# Tuning a minibinder along the edge of a β-sheet

The target is a nucleotidyltransferase domain-containing protein from the TACK group of archaea, and the starting design is an 89-residue minibinder. Every structure and binding effect described here is computed, not measured.

Target sequence: MLRRSLNSVEVRFFKADYRGILAKLREYAEKLVEERGVRAVILVGSLARGDFTAFSDADVVVVSDQEPRRLIDRISKYIDPSLPIDVEPRVYTSAELLRMSRERSKLVEEIIKYGRLLAGDPQILDAVKRVFGGSS

Starting design: MSERQRRVLEEIIEFILKIFNGNVEIPFIILQEIEGNYRVKVVLIFEGLLDIFTMNQDGTYKIYSRSNIPEEFKERVLDYMRRRLKALQ

The predicted pose of the binder on its target:
Amino acid sequence: MLRRSLNSVEVRFFKADYRGILAKLREYAEKLVEERGVRAVILVGSLARGDFTAFSDADVVVVSDQEPRRLIDRISKYIDPSLPIDVEPRVYTSAELLRMSRERSKLVEEIIKYGRLLAGDPQILDAVKRVFGGSS
Amino acid sequence: MSERQRRVLEEIIEFILKIFNGNVEIPFIILQEIEGNYRVKVVLIFEGLLDIFTMNQDGTYKIYSRSNIPEEFKERVLDYMRRRLKALQ
């Protein structure tokens, strides 16, 4: 049959509400912490703020200390096309994130205001908040 | 998944295989329904490099591309996905 084409494509279907999407994102984040040594995965953006639409991407900040120097070279290993929502990973080391906090970057401000820890070490968020507030 | 939904996905697969003369791998095709809105994601491997085509029911789309798929082929794939996804309305 045509359904069994030459390449044997895996066909998948997902039906979910946004609570189900968040559950899948937590599973994704937990696997990164457990299997790749990621220190923390933080949800940001419209899903974290609650102002998302049906076609919104999931913006995640991945904190990982063993990464290539260029940000663009970090992304591919964190993309998972099987998820019910597209994930937009932003990968930083702990040192980079703390430096961004000292500089009061808009991303760190977003993390502090609306960030939701999906998995990993909550002390990362505590450190980011402390550094952000310590130079006022 | 309905038989109609499965047939739409299989037609998309067959179209892509046809225009690439089978010189592409398609490990996954995924139909997603989120709050009653449909999205199709096709994962392609062309010349050993990964591309992801996402077509939303409202006609908006996104391509994550690391391969050198010719732009004409990208446009044909997107146009076909858009038309077939409308068939699910």

The binder lays its first strand alongside a target strand. Binder residues Pro27, Ile29, Leu31, Glu33 and Glu35 form a ladder of backbone hydrogen bonds with the target's Glu10, Arg12, Phe14 and Ala16. Nearby, binder Ile13 and Ile26 rest against target Val9.

The rest of the binder's sheet faces the target loops around Phe55 and Pro81. Here binder Lys41 forms a salt bridge with target Asp86, and binder Lys62 pairs with target Asp57 and Glu88.

Each trial mutates the working design, meaning the best binder so far, and is compared with it.

## 1. Ile34→Asp, Thr54→Tyr and Arg66→Glu

The Ile34→Asp, Thr54→Tyr and Arg66→Glu variant's predicted grip on the target is tighter than before. At the end of the first strand, Ile34 lies against target Tyr18 and Ile21. Asp34 instead contacts target Ala16 and Ala54 and hydrogen-bonds to the latter's backbone. On the third strand, Thr54 only grazes target Asp86, while the longer tyrosine reaches it with a hydrogen bond. Position 66 brushes target Ser76 either way.

The new hydrogen bonds plausibly help, though no mutation can be credited alone. All three are carried forward.

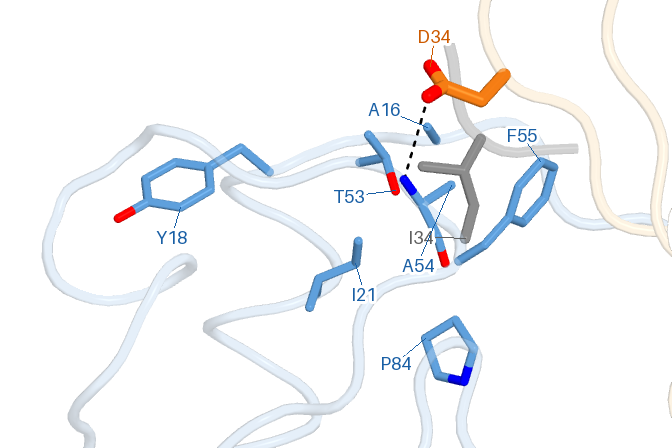
Ile34→Asp, with the old side chain in gray, the new one in orange, and target residues including Ala16, Tyr18, Ile21 and Ala54 in blue. Each close-up shows one of several predicted models, with close polar atoms joined by dashes; a bond that most other predictions lack is treated as absent in the text.

## 2. Phe28→Trp and Ile29→His

Predicted binding after Phe28→Trp and Ile29→His is far worse than that of the working design. Both sit in the pairing strand, where Phe28 covers target Glu10, Arg12 and Ser82, and Ile29 meets target Val11. The variant cannot be placed reliably, so its contacts are unknown. A bulkier ring, or the loss of a branched hydrophobic residue well suited to strands, may upset the pairing.

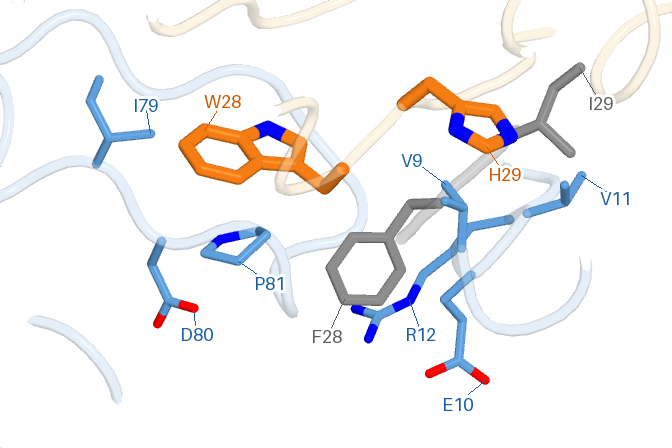
Phe28→Trp and Ile29→His, with target Val9 through Arg12 and Ile79 through Pro81.

## 3. Glu33→Asp

Carrying Glu33→Asp, the binder is predicted to be impaired in binding relative to the working design. This first-strand residue keeps its backbone bonds and its contact with target Phe13, but the shorter side chain no longer reaches target Lys15. Next door, binder Asp34 loses its hydrogen bond to target Ala54. The charge is unchanged, so shorter reach or aspartate's poorer fit to strands may be responsible.

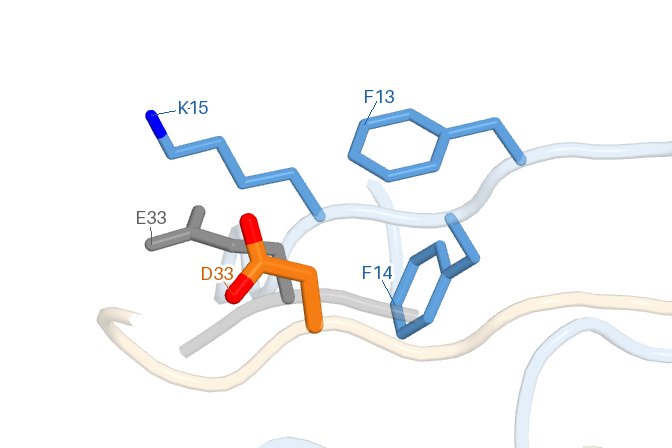
Glu33→Asp beside target Phe13, Phe14 and Lys15.

## 4. Arg6→Trp, Pro27→Asn and Tyr38→Trp

With Arg6→Trp, Pro27→Asn and Tyr38→Trp, the modelled grip is looser than before. In the first helix, Trp6 settles against target Arg4 and Val11, where arginine made little contact. Position 38 stays on the fringe. Asn27, however, loses proline's backbone bond to target Glu10. Proline's rigidity may shape the entry to the pairing strand, although the three effects cannot be separated.

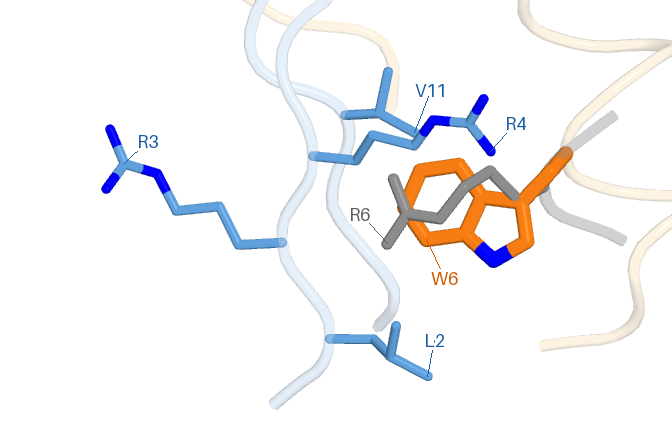
Arg6→Trp with target Leu2, Arg3, Arg4 and Val11.

## 5. Gly22→Leu, Tyr38→Pro and Glu66→Gln

Computed binding after Gly22→Leu, Tyr38→Pro and Glu66→Gln is worse than that of the working design. Leu22 gives a binder loop a new contact with target Met1, while positions 38 and 66 remain marginal. The binder loses its contact with target Lys15 and its hydrogen bond to target Ala54. The cost may also lie within the binder, since proline tends to disrupt strands and glycine allows loop shapes that leucine resists.

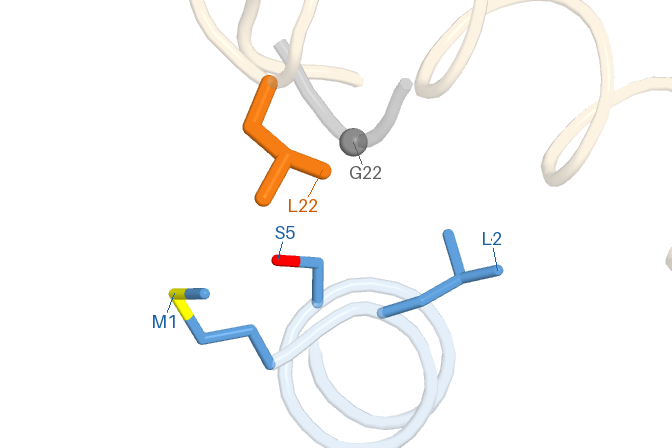
Gly22→Leu near target Met1, Leu2 and Ser5.

## 6. Val24→Ser, Phe28→Ile and Lys41→Leu

Carrying Val24→Ser, Phe28→Ile and Lys41→Leu, the binder is expected to bind less well than the working design. Lys41, on the second strand, hydrogen-bonds to the backbone of target Pro81 and Leu83 and pairs with Asp86. Leucine can do neither, and lies against target Thr53 and Phe55 in a shifted pose.

Ile28 only skims target Glu10 and Arg12, and position 24 has no lasting contact either way. The bond from binder Pro27 to target Glu10 also goes. Losing the lysine's amine or the phenylalanine's broad ring could each let the binder slip.

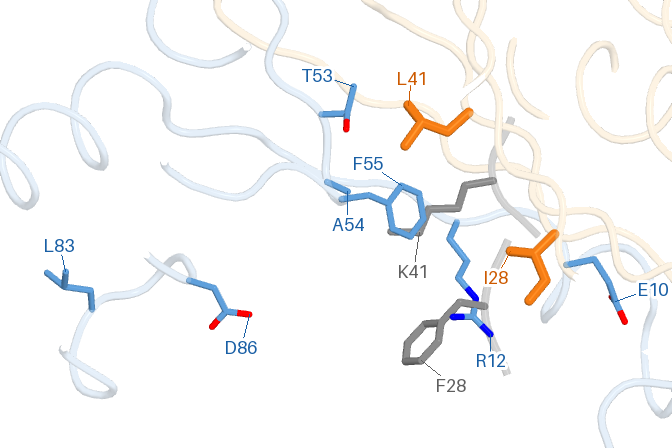
Lys41→Leu and Phe28→Ile, with target residues including Glu10, Arg12, Phe55 and Asp86.

## 7. Pro27→Tyr and Asp34→Gln

The Pro27→Tyr and Asp34→Gln variant's predicted hold is looser than before. Tyr27 keeps the backbone bond to target Glu10, so that bond does not require proline. Gln34 touches target Ala16, Ala54 and Phe55 but lacks aspartate's hydrogen bond to Ala54, and the binder shifts position. Larger residues at either end of the strand may disturb its seating.

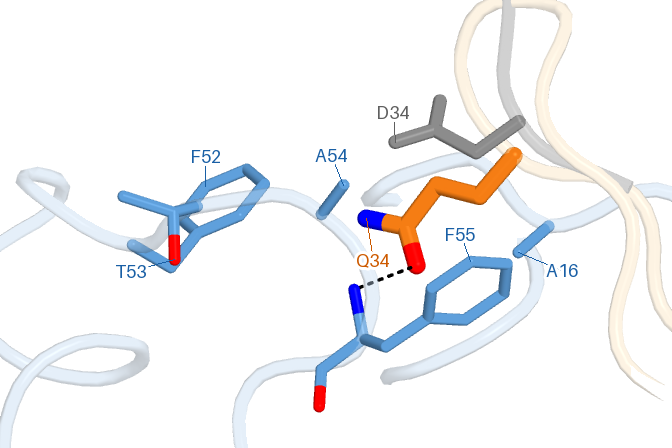
Asp34→Gln with target Ala16 and Phe52 through Phe55.

## 8. Glu14→Met and Tyr38→Arg

Predicted binding after Glu14→Met and Tyr38→Arg is on par with that of the working design. In the first helix, Met14 turns a glancing contact with target Leu6 into hydrophobic packing, while position 38 still hardly reaches target Phe55. Binder Glu33 loses touch with target Lys15. These changes either cancel or matter little, and neither mutation is kept.

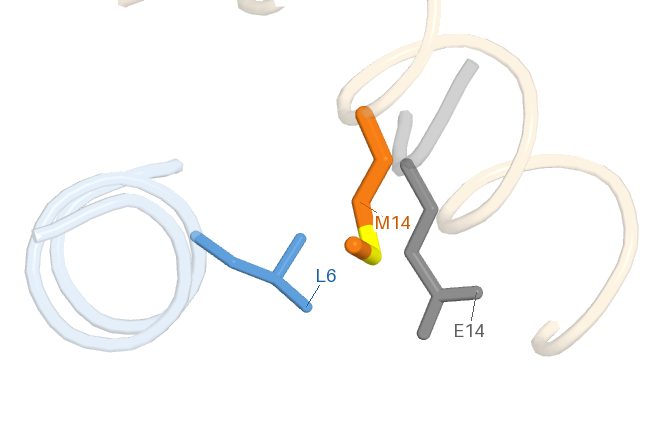
Glu14→Met beside target Leu6.

## 9. Ile13→Val

Carrying Ile13→Val, the binder is essentially unchanged in computed binding. The smaller helix residue still meets target Val9 and also contacts Leu6. This nonpolar patch seems to accept either branched side chain, and the working design keeps isoleucine.

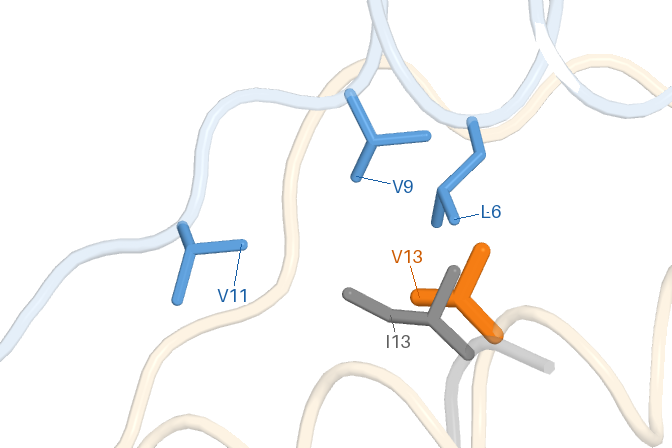
Ile13→Val with target Leu6, Val9 and Val11.

## 10. Gln32→Leu

The Gln32→Leu variant's modelled grip is tighter than before. In the pairing strand, glutamine hydrogen-bonds to the backbone of target Pro84. Leucine gives that up and nestles among target Phe14, Ala16 and Ala54. Elsewhere, binder Lys62 gains a salt bridge to target Glu88, while binder Lys41 loses its bridge to target Asp86.

Burying a hydrophobic side chain in this nonpolar pocket appears to be worth more than the hydrogen bond. Leu32 joins the working design.

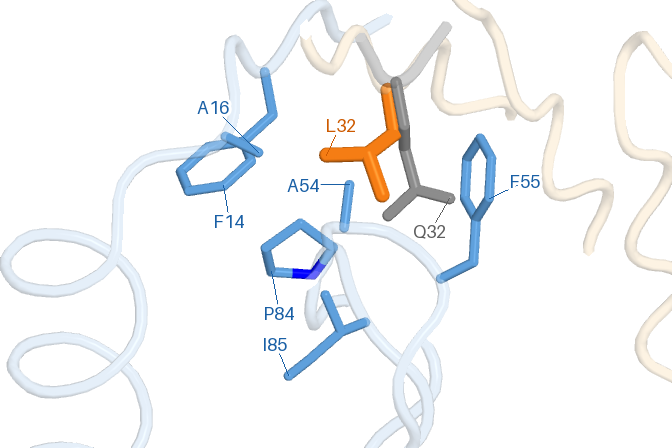
Gln32→Leu among target Phe14, Ala16, Ala54, Phe55, Pro84 and Ile85.

## 11. Tyr38→Val and Tyr64→Phe

Predicted binding after Tyr38→Val and Tyr64→Phe is better than that of the working design. On the fourth strand, Tyr64 contacts target Ile79, whereas Phe64 also reaches Ile75 and Ser76. Removing the hydroxyl may let the ring settle onto this largely hydrophobic surface. Val38 stays peripheral, but valine suits strands and could contribute by steadying the binder's sheet. Both mutations are carried forward.

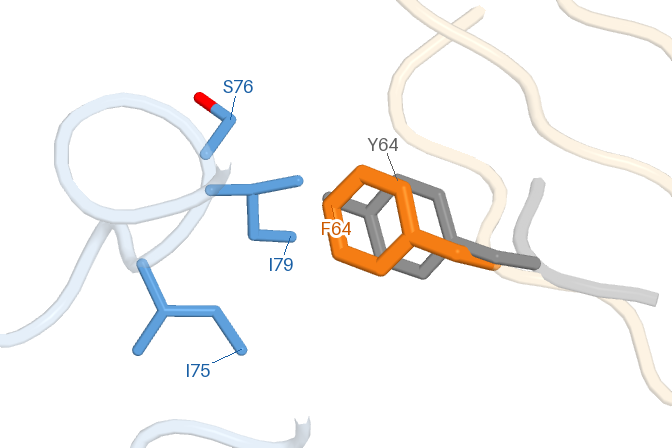
Tyr64→Phe with target Ile75, Ser76 and Ile79.

## 12. Arg6→Glu, Asp34→Thr and Lys62→Glu

Carrying Arg6→Glu, Asp34→Thr and Lys62→Glu, the binder is severely impaired in predicted binding. Lys62, on the fourth strand, forms salt bridges with target Asp57, Asp86 and Glu88, and glutamate puts a negative charge beside that same acidic cluster. Repulsion is the likeliest explanation, though Thr34 also draws away from target Ala16 and Ala54, and Glu6 loses a faint contact with target Val11.

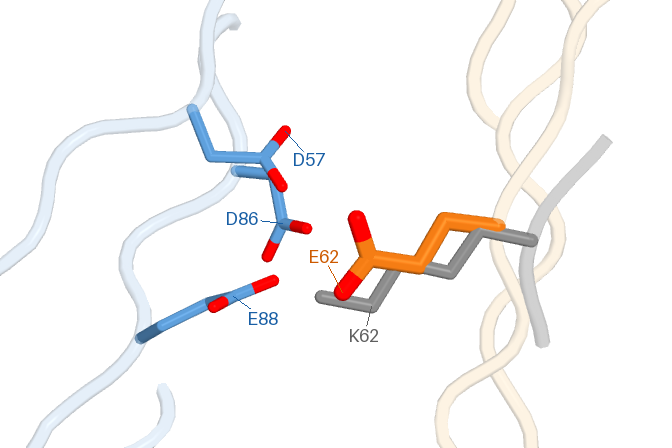
Lys62→Glu with target Asp57, Asp86 and Glu88.

## 13. Ile12→Ala, Ile13→Thr and Glu33→Asp

With Ile12→Ala, Ile13→Thr and Glu33→Asp, the computed grip is far looser than before. No dependable pose emerges. In the working design, Ile13 covers target Leu6 and Val9, while Ile12 has no lasting target contact and may support the binder's core. Stripping hydrophobic bulk from this helix probably compounds the effect of Glu33→Asp, which is unfavorable alone in trial 3.

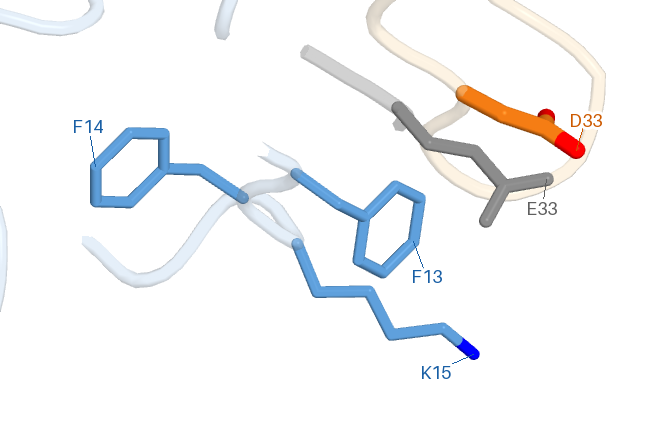
Glu33→Asp beside target Phe13, Phe14 and Lys15, with the variant laid onto the earlier design's pose.

## 14. Ile29→Leu and Lys62→Thr

Modelled binding after Ile29→Leu and Lys62→Thr is far worse than that of the working design. Leu29 keeps the backbone bonds but loses isoleucine's packing against target Val9 and Val11. Thr62 leaves the target's acidic cluster without its lysine partner, and binder Phe64 and Glu66 lose contacts too. Together with trial 12, this suggests that the positive charge matters, although neither trial isolates it.

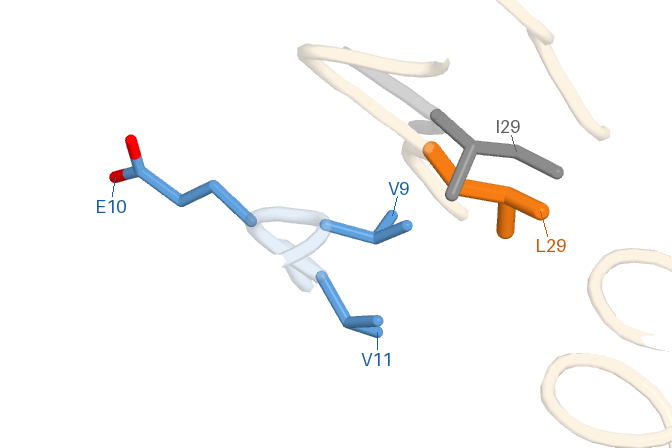
Ile29→Leu with target Val9, Glu10 and Val11.

## 15. Leu32→Asn, Val38→Tyr and Glu66→Arg

Carrying Leu32→Asn, Val38→Tyr and Glu66→Arg, the binder is expected to bind far less well than the working design. Asn32 hydrogen-bonds to target Pro84, as glutamine did, but gives up contact with Ala16 and Ala54. Tyr38 remains marginal. By now, the binder's loop residue Glu66 pairs with target Arg74 and hydrogen-bonds to Ser76, and arginine does neither. Both the emptier pocket and the reversed charge plausibly contribute.

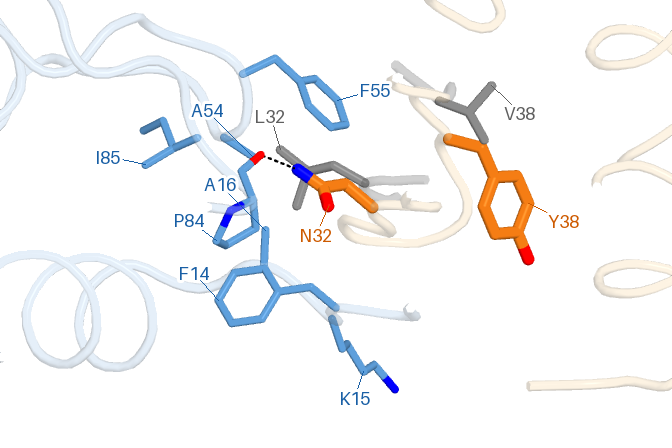
Leu32→Asn and Val38→Tyr, with target residues including Phe14, Ala16, Phe55 and Pro84.

## 16. Ile26→His

The Ile26→His variant's predicted grip is much looser than before. In the loop leading into the pairing strand, isoleucine rests on target Val9, whereas histidine finds no stable partner. Binder Pro27 loses its backbone bond to target Glu10, and the first helix lets go of target Leu6. New contacts with target Val11 and Pro81 evidently do not compensate, suggesting that Ile26 anchors this end of the interface.

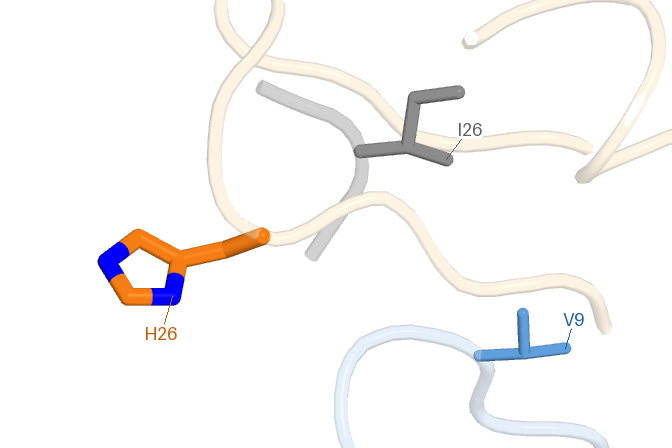
Ile26→His beside target Val9.

## 17. Leu32→Glu and Glu66→Thr

Computed binding after Leu32→Glu and Glu66→Thr is far worse than that of the working design. The variant has no trustworthy pose, so only the old contacts offer clues. Glutamate would bring a charge into the nonpolar pocket that Leu32 fills, and threonine cannot replace the salt bridge to target Arg74.

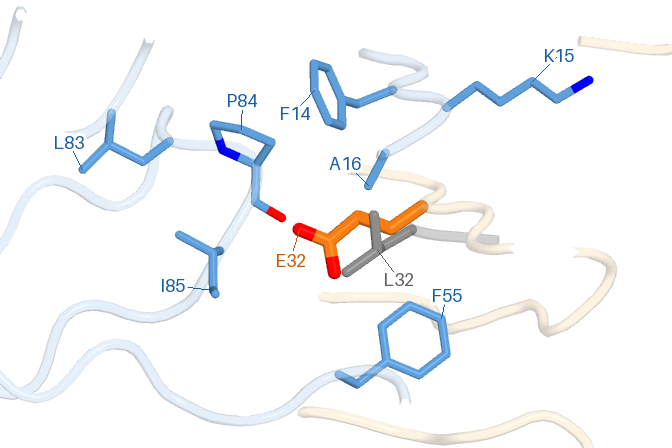
Leu32→Glu with target residues including Phe14, Ala16, Phe55 and Pro84.

## The resulting design

The best design is the one from trial 11, carrying Gln32→Leu, Ile34→Asp, Tyr38→Val, Thr54→Tyr, Tyr64→Phe and Arg66→Glu. It is predicted to bind far better than the start, and its interface is modelled with confidence.

Final sequence: MSERQRRVLEEIIEFILKIFNGNVEIPFIILLEDEGNVRVKVVLIFEGLLDIFYMNQDGTYKIFSESNIPEEFKERVLDYMRRRLKALQ

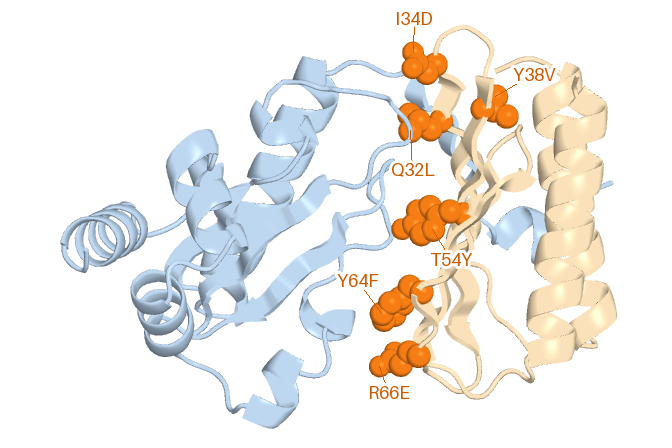
The final complex, with the target in pale blue, the binder in pale orange, and side chains that differ from the start as orange spheres.

## What this target wants from a binder

The predictions favor a binder strand paired with target Glu10 through Ala16 and secured by hydrophobic side chains. Single mutations give the clearest guidance: leucine at binder position 32 for the pocket around target Phe14, isoleucine at 26 against target Val9, and glutamate over aspartate at 33. Binder position 13 accepts isoleucine or valine. Combined mutations also argue for keeping binder Pro27, Phe28, Ile29 and Asp34, with Phe64 against target Ile75 and Ile79.

Around that core, the predictions favor complementary polar groups, though these were never tested singly. Binder Lys62 faces the target's acidic cluster, and binder Glu66 faces target Arg74. The binder's Lys41 and Tyr54 donate hydrogen bonds to the target loop running from Pro81 to Asp86.

The models disfavor polar replacements for the hydrophobic anchors, an acid beside the acidic cluster, and changes likely to distort the binder's strands. Extra packing near the target's N-terminus brings no net predicted gain in any variant that adds it.